Mutating an antibody Fv against a phosphotyrosine protein phosphatase

The target is a phosphotyrosine protein phosphatase from Sphingomonadales, or possibly one domain of it: MKKVLFVCSQNRLRSPTAEQIFADHPGIEVSSAGTNADADNPLTPELVRWADMIFVMERTHREKLQRRFRGDLKSARIICLSIPDDYAFMDDGLVRLLRAKVGPHLPWKQPYQVVSGFSLATAPSPPHIRA

The starting Fv, with its heavy chain (HC) and light chain (LC) each numbered sequentially, is: VH: DVQLQESGPSLVKPSQTLSLTCSVTGDSITSNFWSWIRKFPGNRLEYMGYVYSINGAEYNPSLKSRISITRDTSKNQYYLDLNSVTTEDTATYYCANVSLYYWGQGTLVTVSA VL: DIVLTQSPATLSVTPGNSVSLSCRASQSVRKFLHWYQQKSHESPRLLIKASNTLMSGIPSRFSGSGSGTDFTLSINSVETEDFGMYFCQQGQTKLFTFGGGTKLEIK

Modelled complex:
Amino acid sequence: MKKVLFVCSQNRLRSPTAEQIFADHPGIEVSSAGTNADADNPLTPELVRWADMIFVMERTHREKLQRRFRGDLKSARIICLSIPDDYAFMDDGLVRLLRAKVGPHLPWKQPYQVVSGFSLATAPSPPHIRA
Amino acid sequence: DVQLQESGPSLVKPSQTLSLTCSVTGDSITSNFWSWIRKFPGNRLEYMGYVYSINGAEYNPSLKSRISITRDTSKNQYYLDLNSVTTEDTATYYCANVSLYYWGQGTLVTVSA
Amino acid sequence: DIVLTQSPATLSVTPGNSVSLSCRASQSVRKFLHWYQQKSHESPRLLIKASNTLMSGIPSRFSGSGSGTDFTLSINSVETEDFGMYFCQQGQTKLFTFGGGTKLEIK
């Protein structure tokens, strides 16, 4: 189970949208936080140590994370999405952008692939082309 | 085209649970996030909450723990359950997607003895 | 909670004239203020999102402006089909809130 943390400044718009988009994504556990002390869920050493991957919305978020939590980051990957603070919560454009920029970094379809791939390449009978 | 349609009782007695269904056509229930909004007599609108995952929903704090919004992917529907209703819950109830672009037609629910 | 105050509550206008509807927020919502129209016996319709972005299919006589706490919906040359209720809604927080509405009616 890969632990994924989404980070913006206030944890009100961008990072919570990301958390909810990927809540059902297989193989990951998601959370979100903000870099500012008055964020809805402020970053803590515990959250940073929990994460295997950290997606930040802007370069300044990465800089704050690296400066304040250096000892807590361990080997976590930090990826900057370059998504400006231009979107309301759950804005359709923000949702599309987050799916496009985050999706390629996530584990994909592992539990899904097992079943279908067999049938087409193999046998007939019912299943198909086999015996 | 996405279409939403509310269904459920038009009359509920005080202290009972108000249960409504929103049927979604033209899109999969998993392609969007889904809300309930109500409009009281006097034209005041209240955002009640939305469902975003199998076990995930967000609710208006004023409704505290008496609200539940859930979904059923096999039926392409999502639901509102509002417990312990009073006459103050009399309103027209709308389903909508989370960004409030697609709306159902609304259903009037009266809470009365 | 962010309170949105719409004024006036009722606005009477002769078709062909122009009007402006006000929405004032209790704290900054930046540009994340949306406008809806609701005609009798219809559901709300999103007209303008994010202060000034006109939605597809909405006539160009509608426009929006403002940021922070003060927002305006303008209708140039009101047509008879424009009469009904108008609501603002803020999307700055997860708890979306609406204004009390302005009723646009024929003079």

All structures and binding effects described here are computed, not measured.

The first mutant, LC R30Y in CDR-L1, leaves predicted binding essentially unchanged. Arginine forms a salt bridge with target D85, whereas tyrosine makes no lasting contact, so this ion pair appears dispensable. The starting Fv remains the parent sequence.

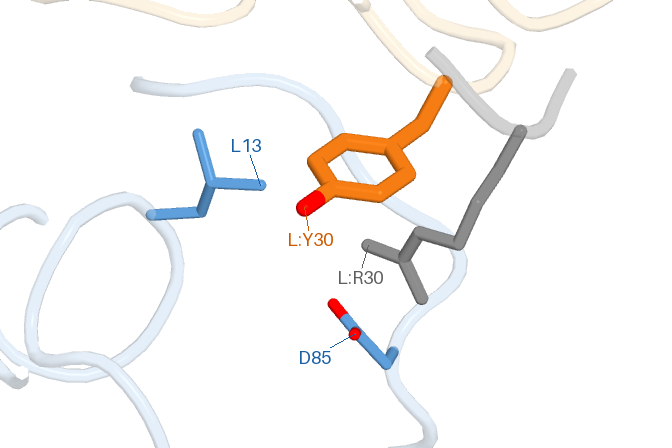
LC R30Y near target L13 and D85, with the old side chain in gray, the new one in orange and target residues in blue. These views use one predicted model apiece and draw its polar contacts as dashes; some don't hold up in repeat predictions, and the text doesn't count them.

LC R30S/G91D is predicted to diminish binding, and the mutant cannot be placed reliably on the target. In the parent sequence, G91 of CDR-L3 forms a backbone-to-backbone hydrogen bond with target F89. Since R30 has proved replaceable, suspicion falls on crowding by the charged aspartate, although neither mutation is tested alone.

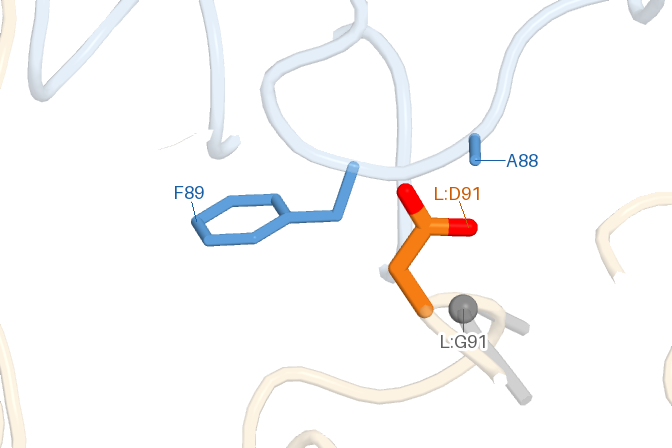
LC G91D beside target A88 and F89.

Combining HC Y52K/S53R with LC R30I gives a large predicted loss and no dependable pose. In CDR-H2, Y52 originally lies against target Q20 and A23, while S53 grazes A23 and D24. Flexible, charged lysine may be a poor substitute for a flat ring, but the individual effects cannot be separated.

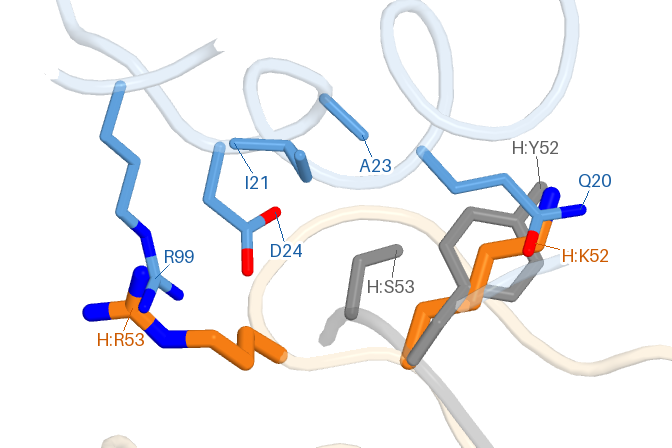
HC Y52K/S53R laid onto the parent pose, with target Q20, I21, A23, D24 and R99.

With HC S53G and LC R30M, the modelled interaction gets much weaker. The mutant gives up a small side chain near target D24 and the charge facing D85. Its position on the target is too uncertain for contacts to explain the result.

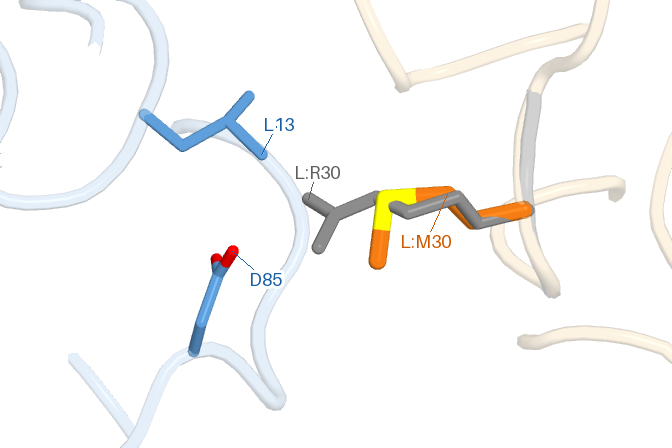
LC R30M laid onto the parent pose, near target L13 and D85.

HC S31G, in CDR-H1, has little effect on predicted affinity. Serine and glycine both merely brush target R99, suggesting that the hydroxyl contributes little. The parent sequence is unchanged.

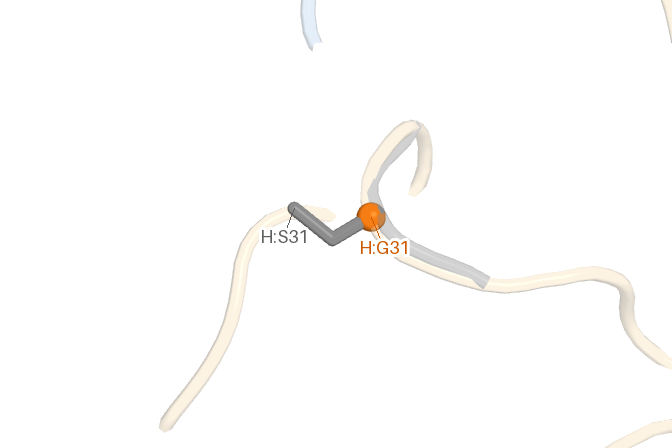
Close-up of HC S31G, with the old binder laid onto the new pose.

HC S31L/Y50S together with LC F32A is expected to reduce affinity sharply, and no reliable pose emerges. In the parent sequence, HC Y50 hydrogen-bonds to target Q20 and packs against Q20 and F89, while LC F32 covers target L13, D86, Y87 and A88. Removing both rings probably sacrifices much buried surface, though the leucine could also contribute.

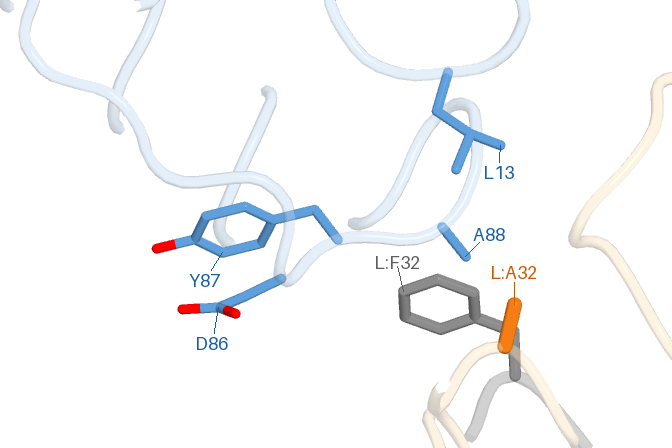
LC F32A with target L13, D86, Y87 and A88.

For HC S31D, the predicted result is neutral. A slight contact with target R99 becomes a hydrogen bond involving the backbone, but the acid forms no salt bridge with the arginine. The mutation is not kept.

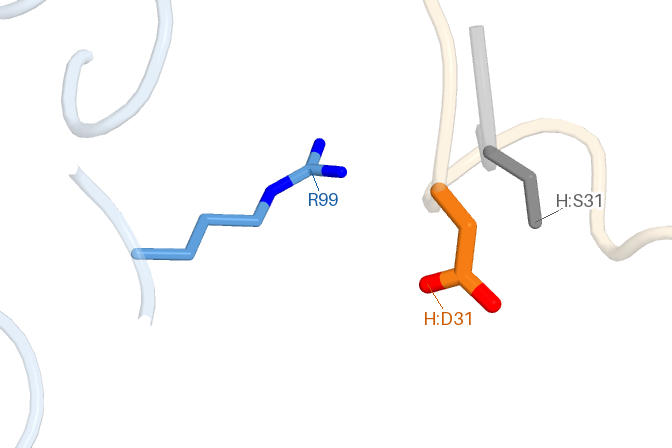
HC S31D beside target R99.

The framework mutation LC K49I is predicted to diminish binding. Lysine forms a salt bridge with target D91, and the shorter, nonpolar isoleucine makes no sustained contact. Unlike the ion pair at LC R30, this one appears to matter.

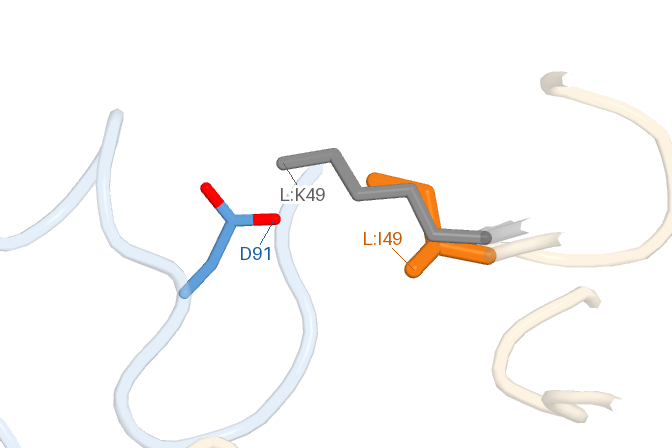
LC K49I near target D91.

LC Q92A, in CDR-L3, is predicted to boost binding. Both residues only skim target L13, but LC R30 gains a hydrogen bond to the backbone of target D85. The smaller side chain may let neighboring loops settle more closely. This mutant becomes the parent sequence.

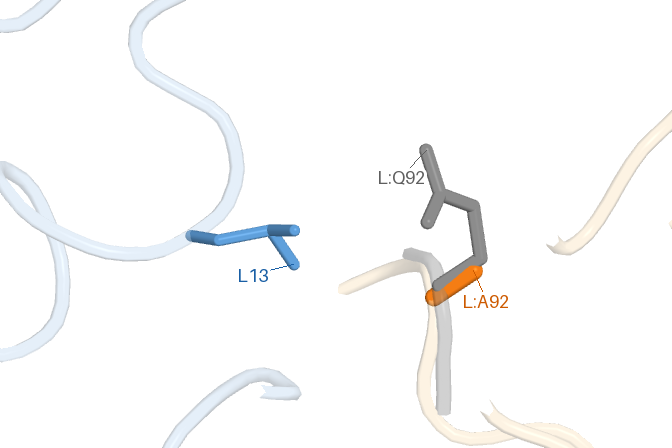
LC Q92A beside target L13.

The modelled interaction gets weaker with HC S53R/V98M. Arginine now packs against target D24 without forming a salt bridge, and methionine in CDR-H3 reaches target F89 as well as M90, which valine already touches. These added contacts do not explain the loss, and both mutations are dropped.

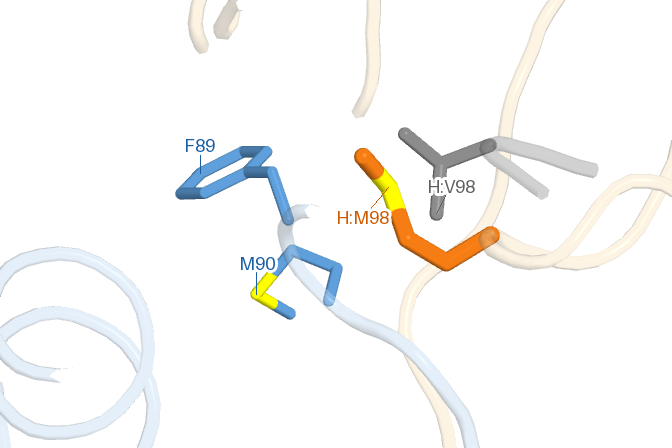
HC V98M with target F89 and M90.

On its own, HC S53G brings a predicted loss. Serine grazes target A23 and D24, and glycine only D24, but the changes spread further. HC I54 loses its packing on D24, framework HC R71 its salt bridge to D24, and HC F33 its contact with target Q20. Serine may therefore help hold CDR-H2 in shape.

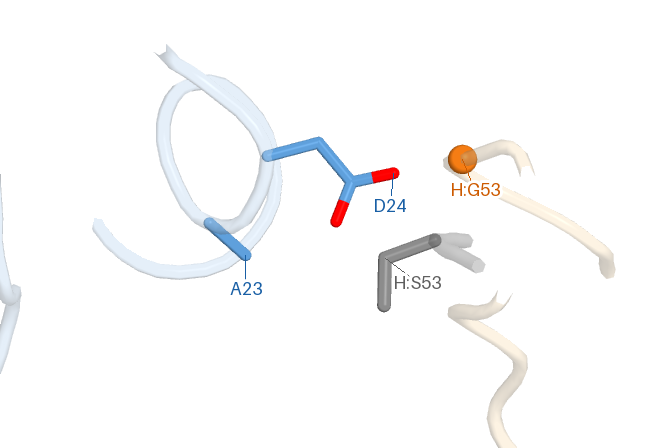
HC S53G near target A23 and D24.

HC F33Y with LC V29I is expected to enhance affinity. The CDR-H1 ring still packs against target I21 and M90, and trades its contact with Q20 for a hydrogen bond to R99. LC residue 29 makes no persistent contact in either form, but could act indirectly, so the credit cannot be assigned. Both mutations enter the parent sequence.

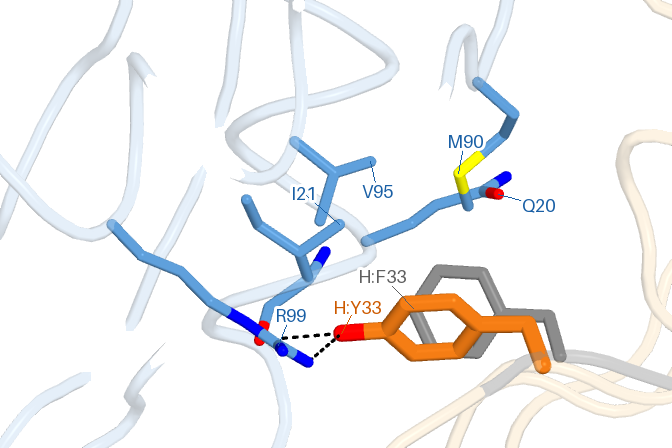
HC F33Y with target Q20, I21, M90, V95 and R99.

LC G91W is expected to reduce affinity. Tryptophan packs against target F89, but the backbone hydrogen bond to that residue disappears, as does the packing of LC K31 on target D86. As the G91D-containing mutant also suggests, a side chain here probably obstructs the close approach that glycine allows.

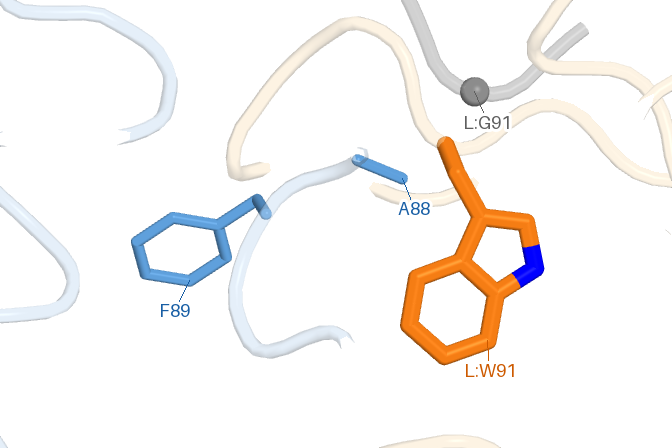
LC G91W beside target A88 and F89.

Pairing HC N32Q with LC R30A/K31I results in a predicted loss. LC R30 and K31 form salt bridges with target D85 and D86, respectively, and their replacements make no stable contacts. HC Q32 just reaches target R99, and HC S31 gains a backbone hydrogen bond to it. Removing both positive charges beside an acidic loop is a plausible cause, though not an isolated one.

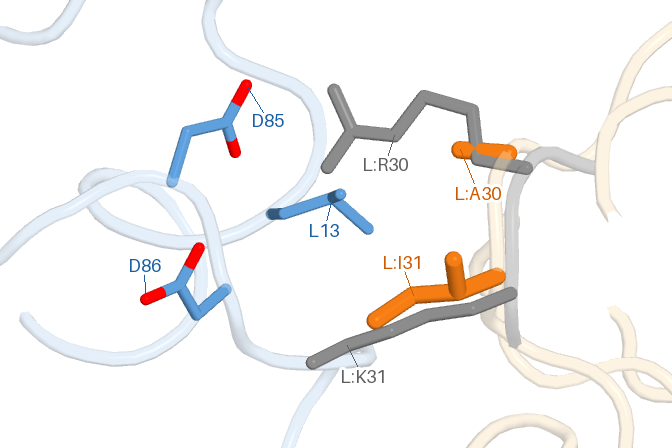
LC R30A/K31I near target L13, D85 and D86.

With HC Y33V, the modelled interaction gets stronger. Valine keeps the packing against target M90 but loses tyrosine's contacts with I21 and R99, and HC E58 loses its hydrogen bond to target Q20. The contacts do not account for the gain, which shows that this position needs neither a ring nor the bond to R99. V33 joins the parent sequence.

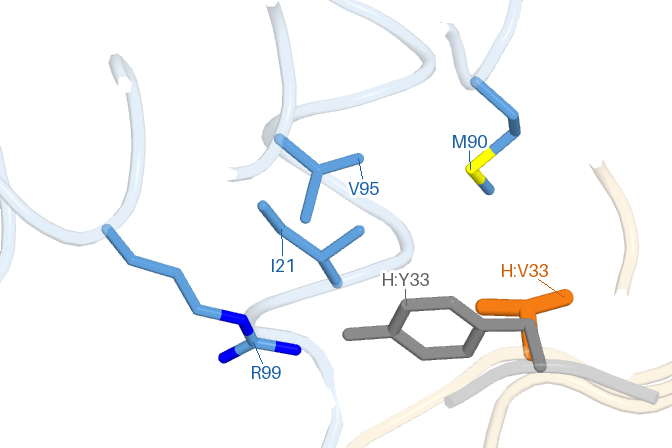
HC Y33V with target I21, M90, V95 and R99.

HC S28D makes no appreciable difference to predicted binding. Neither residue at this CDR-H1 position engages the target consistently, so the added charge apparently has no partner. Serine stays.

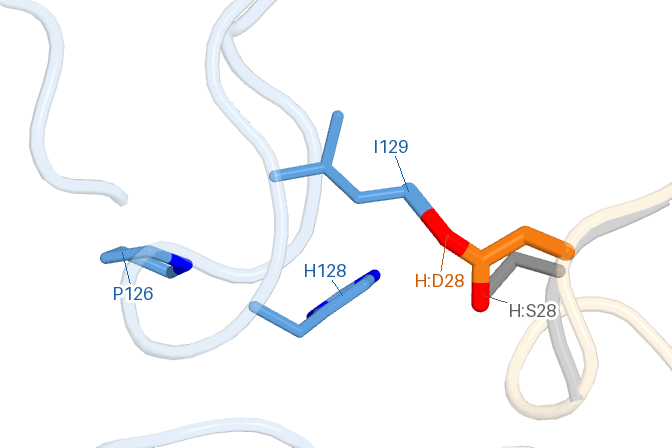
HC S28D with target P126, H128 and I129.

HC S31P/V33L/Y50F produces a predicted gain. Leucine extends the packing at position 33 from target M90 to Q20 and I21. Phenylalanine still lies against target Q20 and F89, without tyrosine's hydrogen bond to Q20. Proline gives up the backbone hydrogen bond that S31 now makes with target R99, but HC I29 gains one and also packs against target D92 and V95. Better nonpolar filling and a repositioned CDR-H1 may both help, although no single mutation can be credited. All three are kept.

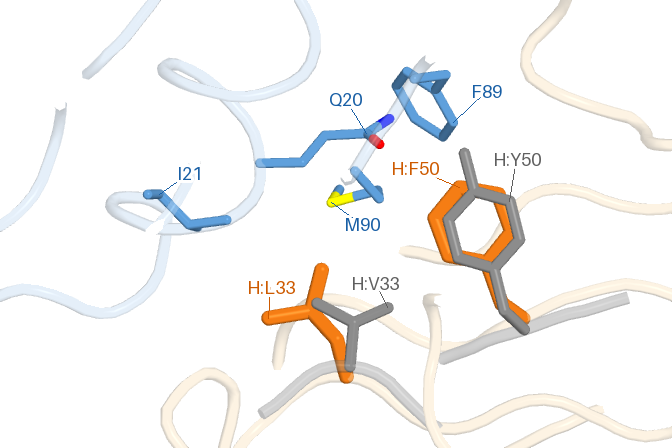
HC V33L/Y50F with target Q20, I21, F89 and M90.

The best design carries HC S31P/F33L/Y50F and LC V29I/Q92A, and is predicted to bind far more strongly than the starting Fv, in a confidently modelled pose: VH: DVQLQESGPSLVKPSQTLSLTCSVTGDSITPNLWSWIRKFPGNRLEYMGFVYSINGAEYNPSLKSRISITRDTSKNQYYLDLNSVTTEDTATYYCANVSLYYWGQGTLVTVSA VL: DIVLTQSPATLSVTPGNSVSLSCRASQSIRKFLHWYQQKSHESPRLLIKASNTLMSGIPSRFSGSGSGTDFTLSINSVETEDFGMYFCQQGATKLFTFGGGTKLEIK

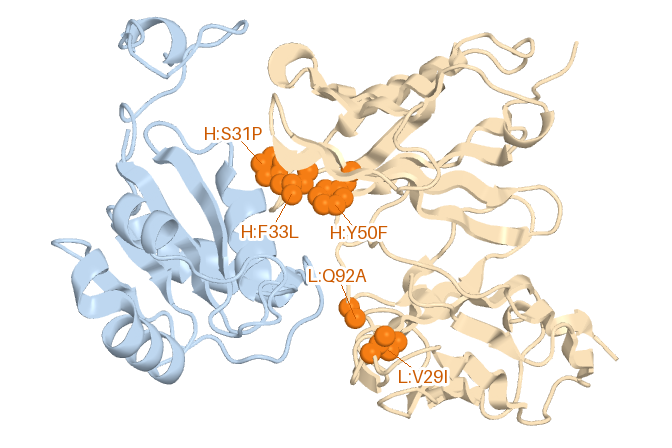
The final complex, with the target in pale blue, the binder in pale orange and side chains that differ from the start as orange spheres.

Against this target, the predictions favor nonpolar packing around the F89 and M90 loop and the helix bearing Q20 and I21. HC 33 does well with an aliphatic side chain, valine or leucine. Aromatic rings at HC 50, HC 52 and LC 32 appear worth keeping, although they are removed only in combined mutants, and HC 50 needs no hydroxyl. HC V98, LC K94 and LC F96 add packing on the same target loop, while HC I29 and T30 meet the helix bearing V95.

The predictions also favor positive charge opposite the target's acidic residues, most clearly LC K49 facing D91. HC R71 facing D24 and LC K31 facing D86 are sensible to preserve, whereas LC R30 can be exchanged. Small residues suit the loops: glycine at LC 91, alanine at LC 92 and serine at HC 53. The changes to avoid are a side chain at LC 91, glycine at HC 53, a nonpolar replacement for LC K49, and loss of both charges at LC 30 and 31. Acids added at HC 28 or 31 bring no predicted benefit.